Antibody changes against a DUF6429 domain-containing protein

A valine sits among lysines on one helix of this DUF6429 domain-containing protein, and the starting antibody Fv lies across it. None of these binders has been made or assayed: structures and outcomes alike are computed.

The target, possibly one domain of the full protein: MNNDLREKVKELTLILLYLTSWEEELLDMKYRRSWKGYDFGILDELADDDLISSGHRSKSVAITDAGINKAKVLLKKYEIEVN

The starting Fv: VH: QVQLVQSGAEVKKPGSSVKVSCKASGYTFKDDFIHWVRQAPGQGLEWIGWIYPSYGVTEYNEKFKGKATITADESTNTAYMELSSLRSEDTAVYYCARGPTIGTLLYWGQGTLVTVSS VL: DIQMTQSPSTLSASVGDRVTITCRSSQSLNDTLNRGYLEWYQQKPGKAPKLLIYKASKLESGVPARFSGSGSGTEFTLTISSLQPDDFATYYCFQNYKSPFTFGQGTKVEVK

Modelled complex:
């Protein structure tokens, strides 16, 4: 997979994480979480970019505020209408 | 330290256009939203739109679609707003602002007064 | 579009007074992740606005502790616990919940 294609896969993965996410409350804080149903290497890169936070022993990740913001911009870039 | 420096004041005739620049220093435009906000003399603040320079994605207040065009040049770390078909009602101070999240206006430029008079 | 209405439009106060400014939105600014997509800005004549409060109640770094924000849903309040000479300014609420983002009309706090 070349670098250009890998970047698109990362973008699409972040979009999918956001679109399939749910809200969860933990310790008086609300988080947006999504399942780890994607390539491990891509999820690690998204975590390294501070777009998601991988939970210990969790089958899900939390999407950070930065991740939510970037996902919303990417939805506009890909012309995906959501509400 | 993050700074946004805007181009100088402009005096324009009705029907002309103007392009205001907003140069950032102390950081690059990566992963940031650059907003434009206007303030007519003696009036409140009005949000025009934003650009996310990394992807070139924009969003506009519908009121300013066709009036304002927001662009960015990452190589010069500069955002621009062009106002077309200027009218006296477009007389205002125009601010650029940046924030790490969508819609938070943390750092502001000094403002650019655009005066439209015949 | 979400309409933002501030009250009062003008407020005369003295140093040491407790000042309260209210902002009402035409629709709820909350989602379940955040209390409110509402910010407060201070502006002095000839100057750019300055962020005071974000997410309805969070104090921005470097802003004096006498400033506080509260509220949720459609009603929000900025409070200055003991007004200082530096606080005579115009204050704006701002919603960033839904595009177009909109400001309230402003509240001018002036010397009594």
């Amino acid at each position: 997979m070349n670098n250009d294609l890998r970047e698109k896969v990362k973008e699409l993965t972040l979009i999918l994480l956001y679109l399939t996410s749910w809200e969860e409350e933990l310790l008086d804080m609300k988080y947006r979480r999504s399942w780890k149903g994607y390539d491990f290497g891509i999820l690690d890169e998204l975590a390294d970019d501070d777009l998601i936070s991988s939970g210990h022993r969790s089958k899900s990740v939390a999407i950070t505020d930065a991740g939510i913001n970037k996902a919303k911009v990417l939805l506009k870039k890909y012309e995906i209408e959501v509400n | 330290q993050v700074q946004l420096v805007q181009s100088g004041a402009e005096v324009k005739k009705p029907g002309s256009s103007v392009k205001v620049s907003c140069k950032a220093s102390g950081y690059t435009f990566k992963d940031d939203f650059i907003h434009w906000v206007r303030q007519a003399p003696g009036q409140g603040l009005e949000w025009i739109g934003w650009i996310y320079p990394s992807y070139g994605v924009t969003e506009y207040n519908e009121k300013f679609k066709g009036k304002a065009t927001i662009t960015a040049d990452e190589s010069t770390n500069t955002a621009y707003m062009e106002l077309s078909s200027l009218r006296s009602e477009d007389t205002a101070v125009y601010y650029c602002a940046r924030g790490p999240t969508i819609g938070t206006l943390l750092y502001w430029g000094q403002g650019t007064l655009v005066t439209v008079s015949s | 579009d979400i309409q933002m209405t501030q009250s009062p439009s003008t407020l005369s106060a003295s140093v040491g007074d407790r000042v309260t400014i209210t902002c009402r939105s035409s629709q709820s600014l909350n989602d379940t992740l955040n209390r409110g997509y509402l910010e407060w800005y201070q502006q002095k004549p000839g100057k750019a606005p300055k962020l005071l409060i974000y997410k309805a109640s969070k104090l921005e770094s470097g802003v004096p502790a006498r400033f506080s924000g509260s509220g949720s849903g459609t009603e929000f309040t900025l409070t200055i616990s003991s007004l200082q000479p530096d606080d005579f300014a115009t204050y704006y609420c701002f919603q960033n919940y839904k595009s177009p983002f909109t400001f309230g009309q402003g509240t001018k706090v002036e010397v009594k």

Numbering runs sequentially along each chain. Binder residues are marked heavy or light, and all others belong to the target. Each mutant is built on and compared with the parent, the best design so far.

1. What does heavy p.Leu105Met, at a CDR-H3 position with no steady target contact, do to the strength of the complex? It is predicted to strengthen it, and the change is kept. The methionine makes no lasting contact either, but the heavy Ile102 backbone gains a hydrogen bond to Asn69, perhaps because the loop settles differently.

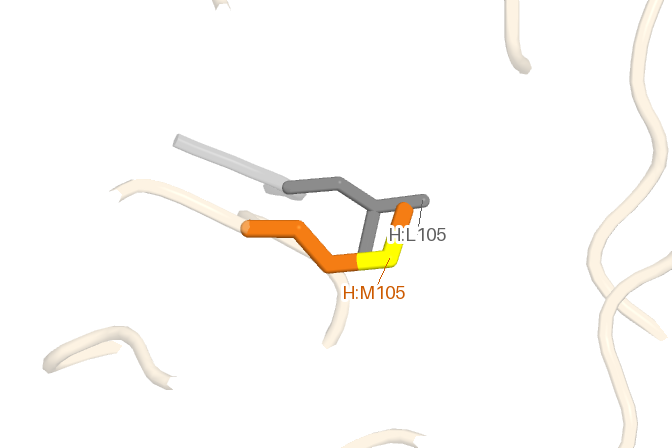
Heavy p.Leu105Met, with no target residue near enough to draw; close-ups show old side chains gray, new ones orange and target residues blue. Each close-up shows one of several predicted models, with close polar atoms joined by dashes; the text follows the consensus of the predictions, so the two can differ.

2. Is binding impaired by heavy p.Asp31Asn + light p.Asn34Asp + light p.Arg35Asn, where the CDR-H1 aspartate pairs with Lys70, the CDR-L1 asparagine grazes Lys30 and the arginine has no steady partner? Not at all; predicted binding is enhanced, and all three carry forward. The Lys70 salt bridge goes, but light Asp34 forms one with Lys30, and light Thr32 gains a hydrogen bond to Arg32. Acid probably suits this basic strand, though no change is isolated.

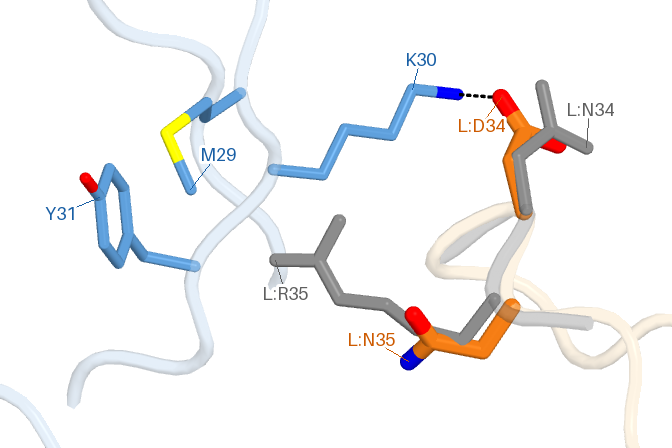
Light p.Asn34Asp + light p.Arg35Asn beside Met29, Lys30 and Tyr31.

3. Is light p.Lys55Glu, replacing the CDR-L2 lysine that pairs with Asp65, affinity-enhancing, affinity-reducing or neutral? Strongly affinity-reducing, by prediction. No reliable binding arrangement emerges, probably because an attractive pair becomes two repelling acids.

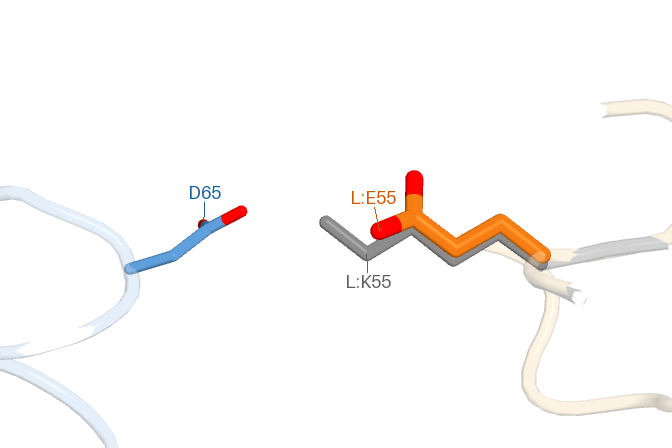
Light p.Lys55Glu near Asp65, laid onto the parent's pose.

4. Heavy Tyr52 in CDR-H2 touches Val73, heavy Ile102 meets Asn69 and Lys72, and light Leu33 rests on Glu23, Lys30 and Tyr31. Does heavy p.Tyr52Phe + heavy p.Ile102Asp + light p.Leu33Tyr lose or gain affinity? It loses predicted affinity. Heavy Asp102 pairs with Lys72, but its backbone bond to Asn69 is gone, as is the packing on Lys77. Those losses may outweigh the new charge pair.

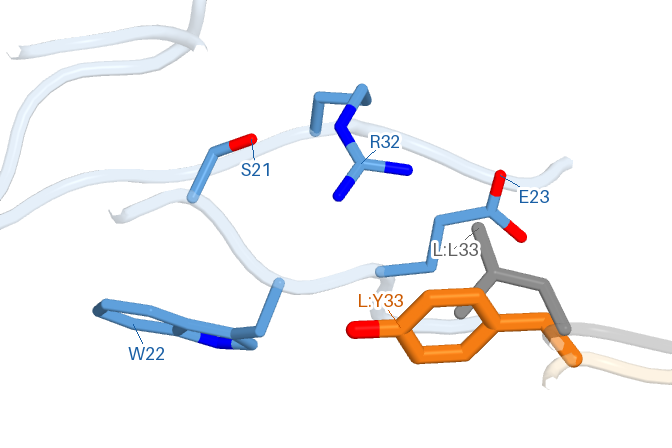
Light p.Leu33Tyr near Ser21, Trp22, Glu23 and Arg32, with the parent laid onto the new pose.

5. Heavy Tyr55 in CDR-H2 hydrogen-bonds to Lys70 and lies against it, Val73, Leu74 and Lys77. How does heavy p.Tyr55Lys bind compared with the parent? Far more weakly in the model, with no dependable placement on the target. It likely sacrifices broad ring packing while putting positive charge between lysines.

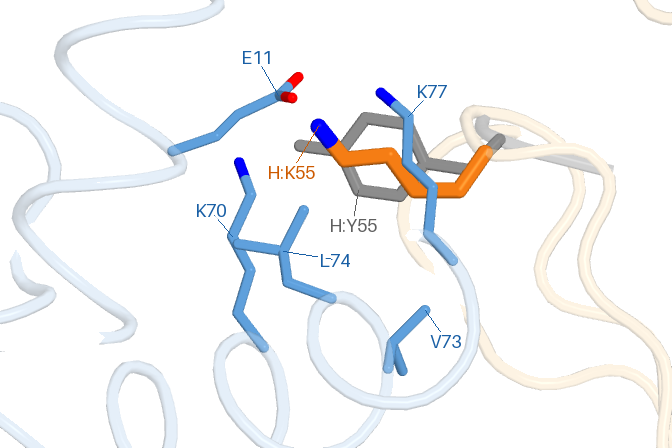
Heavy p.Tyr55Lys laid onto the parent's pose, with Glu11, Lys70, Val73, Leu74 and Lys77.

6. Does heavy p.Tyr52Gly, at the ring resting on Val73, push affinity up or down? Sharply down, as computed, and the docking becomes uncertain. Glycine presumably uncovers the valine and may loosen the loop.

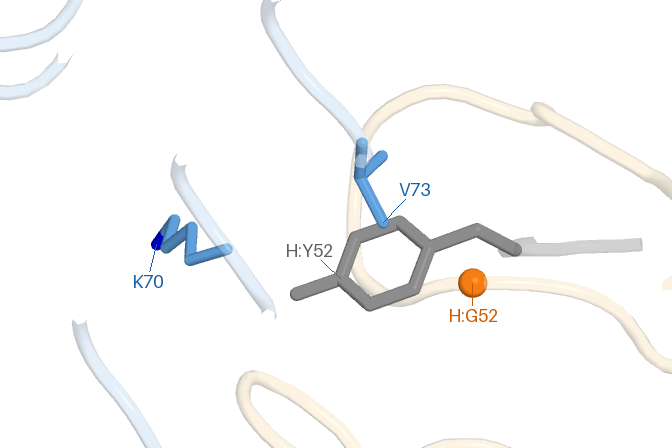
Heavy p.Tyr52Gly beside Lys70 and Val73.

7. Heavy Phe33 touches Val73, heavy Glu59 touches Lys76, and light Thr32 hydrogen-bonds to Glu23 and Arg32. What does heavy p.Phe33Thr + heavy p.Glu59Gln + light p.Thr32Ser do to the complex? It is predicted to weaken it. The glutamine and serine preserve their contacts, while heavy Thr33 no longer reaches Val73. The missing ring is the likeliest cause, though the lost charge near Lys76 could contribute.

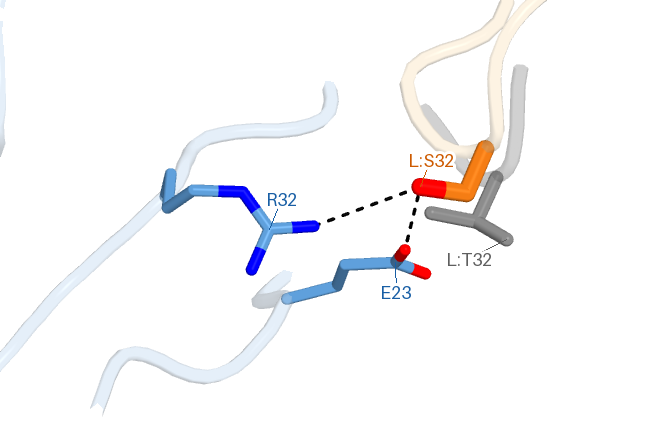
Light p.Thr32Ser with Glu23 and Arg32.

8. Is binding impaired by light p.Thr32Asp + light p.Tyr37Lys, replacing that same threonine and a tyrosine that just brushes Lys72? No, modelled binding improves, and this mutant becomes the parent. Light Asp32 forms a salt bridge with Arg32, which may outweigh its closeness to acidic Glu23. The new lysine has no steady partner, and heavy Tyr55 switches its hydrogen bond from Lys70 to Glu11.

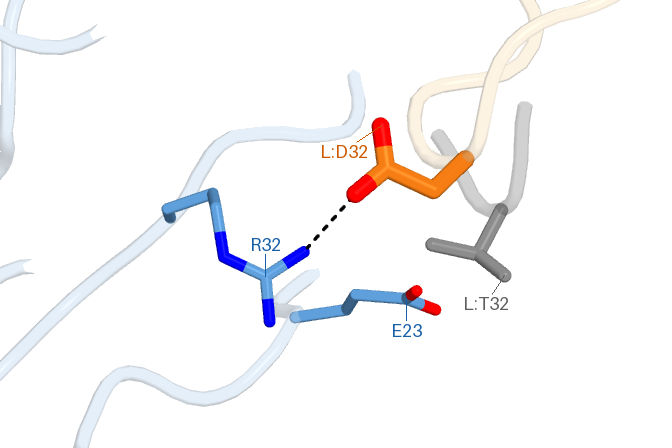
Light p.Thr32Asp with Glu23 and Arg32.

9. Heavy Tyr55 now bonds to Glu11, and light Leu33 lies along Lys30, Tyr31 and Arg32. Is heavy p.Tyr55Phe + light p.Leu33Phe affinity-enhancing, affinity-reducing or neutral? It is predicted to reduce affinity greatly. Heavy Phe55 still packs but lacks the hydroxyl for Glu11. Light Phe33 touches only Arg32, and light Asp32 loses its salt bridge, suggesting that the ring disturbs CDR-L1. Either change could be responsible.

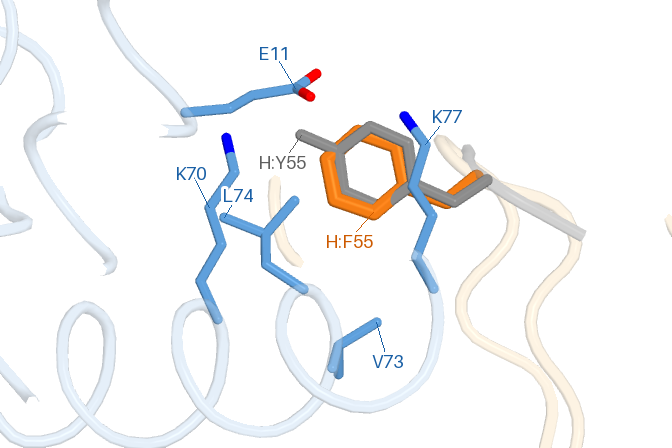
Heavy p.Tyr55Phe amid Glu11, Lys70, Val73, Leu74 and Lys77.

10. Heavy Asn31 hydrogen-bonds to Lys70, heavy Phe33 covers Asn69 and Val73, and light Leu33 lines the strand. Does heavy p.Asn31Tyr + heavy p.Phe33Gly + light p.Leu33Tyr lose or gain affinity? It is expected to lose a great deal. With no trustworthy complex to inspect, the cause is uncertain, but uncovering Val73 and crowding the strand are both plausible.

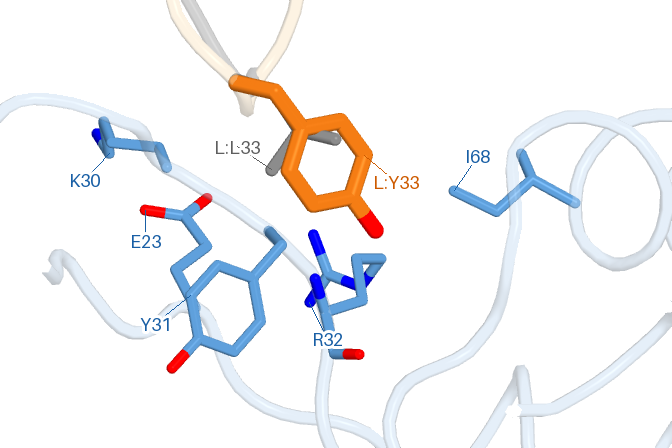
Light p.Leu33Tyr laid onto the parent's pose, with Glu23, Lys30, Tyr31, Arg32 and Ile68.

11. How does heavy p.Asn31Arg + heavy p.Tyr55Val + light p.Leu33Phe bind, with changes at residues contacting Lys70, Glu11 and the strand, respectively? Much more weakly than the parent, the prediction says. The arginine finds Asp50, but the valine reaches only Val73 and Leu74, and light Asp34 loses Lys30. One new salt bridge apparently cannot repay losses on both chains.

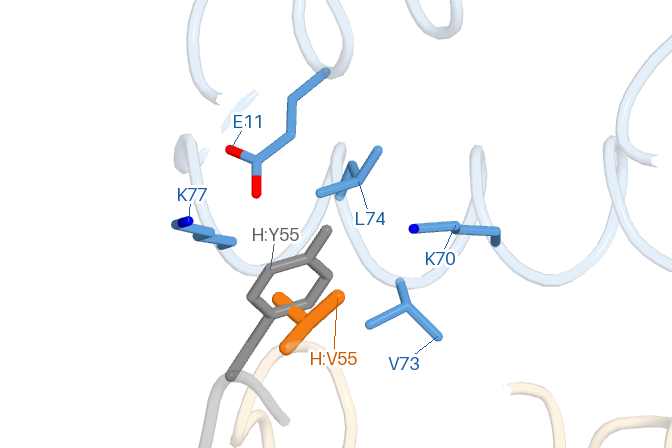
Heavy p.Tyr55Val amid Glu11, Lys70, Val73, Leu74 and Lys77.

12. Heavy Tyr52 rests on Val73, heavy Thr101 on Asn69 and light Leu33 on the strand. Does heavy p.Tyr52Glu + heavy p.Thr101Tyr + light p.Leu33Glu push affinity up or down? Down, by prediction. Light Glu33 bonds to Tyr18 and Lys72, and heavy Tyr101 adds contact with Asp65. However, the Lys30 salt bridge disappears and an acid now lies against nonpolar Val73, both possible costs.

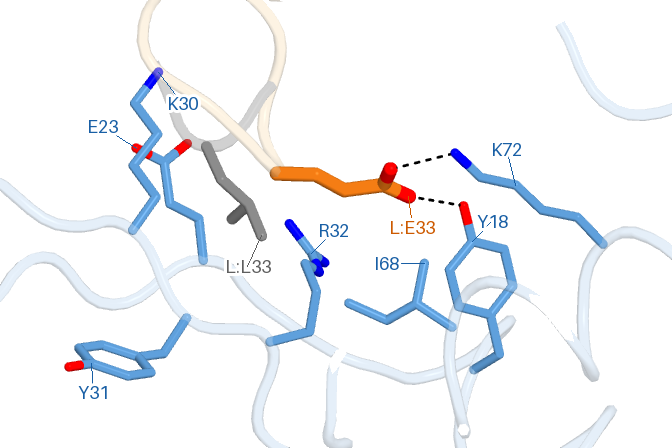
Light p.Leu33Glu with Tyr18, Glu23, Lys30, Tyr31, Arg32, Ile68 and Lys72.

13. What does heavy p.Tyr55Glu + light p.Leu33Met, replacing the ring bonded to Glu11 and the leucine along the strand, do to the complex? It weakens it in the model. The glutamate pairs with Lys70 and Lys77 but sits close to Glu11, while the methionine misses Tyr31. Repulsion and reduced packing may outweigh the salt bridges.

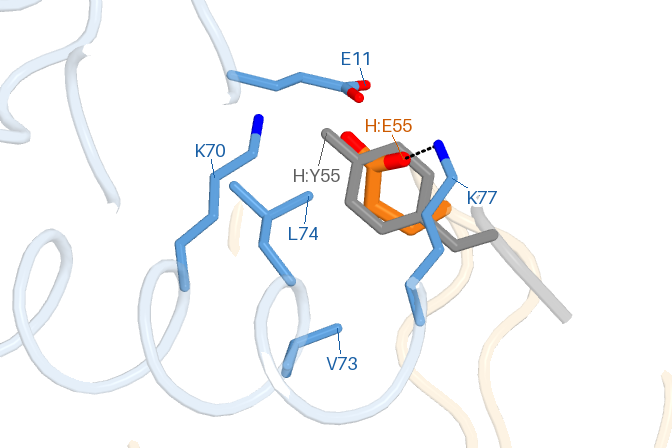
Heavy p.Tyr55Glu amid Glu11, Lys70, Val73, Leu74 and Lys77.

14. Is binding impaired by heavy p.Ile34Val + heavy p.Thr101Asp + light p.Tyr97Leu, where only the threonine has a steady partner, Asn69? No, predicted binding is enhanced, and all three are kept. Heavy Asp101 adds a hydrogen bond to Asn69, though heavy Asn31 loses its bond to Lys70. A carboxylate suits an amide partner and may explain the gain, but the other changes could act indirectly.

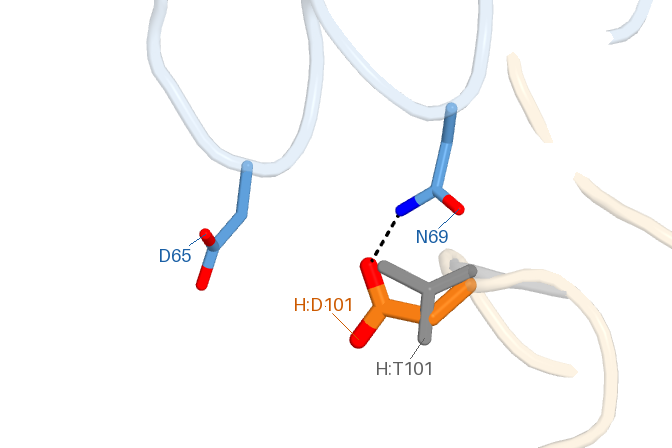
Heavy p.Thr101Asp with Asp65 and Asn69.

15. Is heavy p.Pro53Val + light p.Lys58Asn, at two positions without lasting target contact, affinity-enhancing, affinity-reducing or neutral? About neutral, as computed, so the parent stays. Neither new residue engages the target, and a new backbone hydrogen bond from heavy Thr58 to Lys76 brings no evident benefit.

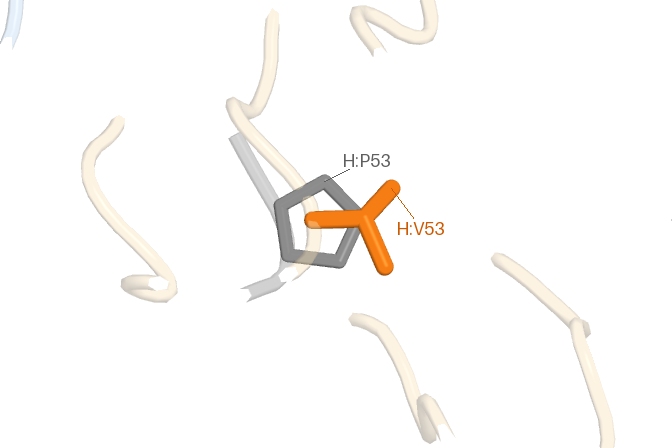
Heavy p.Pro53Val, with no target residue near enough to draw.

16. Does light p.Lys58Asn alone, at that noncontacting CDR-L2 position, lose or gain affinity? Neither is predicted, and the parent stays. The asparagine also makes no steady contact, which probably explains the indifference.

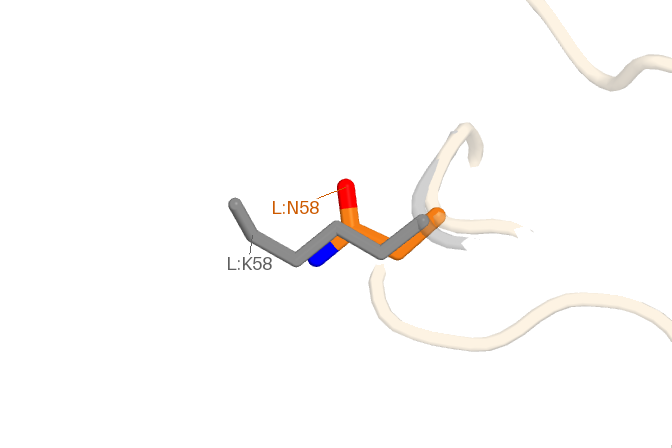
Light p.Lys58Asn, with no target residue near enough to draw.

The best design overall is mutant 14, which combines the changes from mutants 1, 2, 8 and 14. It has a confidently modelled interface and is predicted to bind far better than the start.

Its sequence: VH: QVQLVQSGAEVKKPGSSVKVSCKASGYTFKNDFVHWVRQAPGQGLEWIGWIYPSYGVTEYNEKFKGKATITADESTNTAYMELSSLRSEDTAVYYCARGPDIGTMLYWGQGTLVTVSS VL: DIQMTQSPSTLSASVGDRVTITCRSSQSLNDDLDNGKLEWYQQKPGKAPKLLIYKASKLESGVPARFSGSGSGTEFTLTISSLQPDDFATYYCFQNLKSPFTFGQGTKVEVK

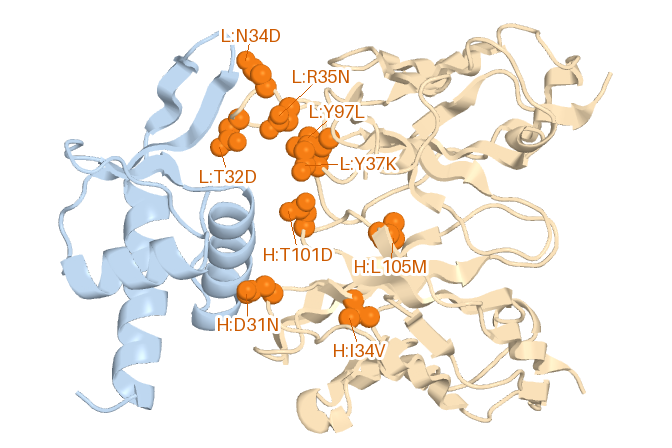
The whole final complex, target pale blue and binder pale orange, with side chains that differ from the start as orange spheres.

What does this target want from a binder? On the helix, the predictions favor aromatic rings at heavy 33 and 52 over Val73, and a tyrosine at heavy 55 that packs on Lys70, Leu74 and Lys77 while bonding to Glu11. Heavy Val57 and Glu59 complete that side, the latter pairing with Lys76. Asn69 is served by hydrogen bonds from heavy Asp101 and the heavy Ile102 backbone.

On the light chain, they favor Lys55 opposite the target's Asp65, and aspartates at light 32 and 34 for Arg32 and Lys30, with leucine between them. Support for the aspartates and the leucine comes only from combined changes.

The predictions argue against acid facing Asp65, lysine at heavy 55, stripping the rings off Val73 and, less certainly, aromatic bulk at light 33. Extra salt bridges do not appear to help when they cost existing packing and hydrogen bonds.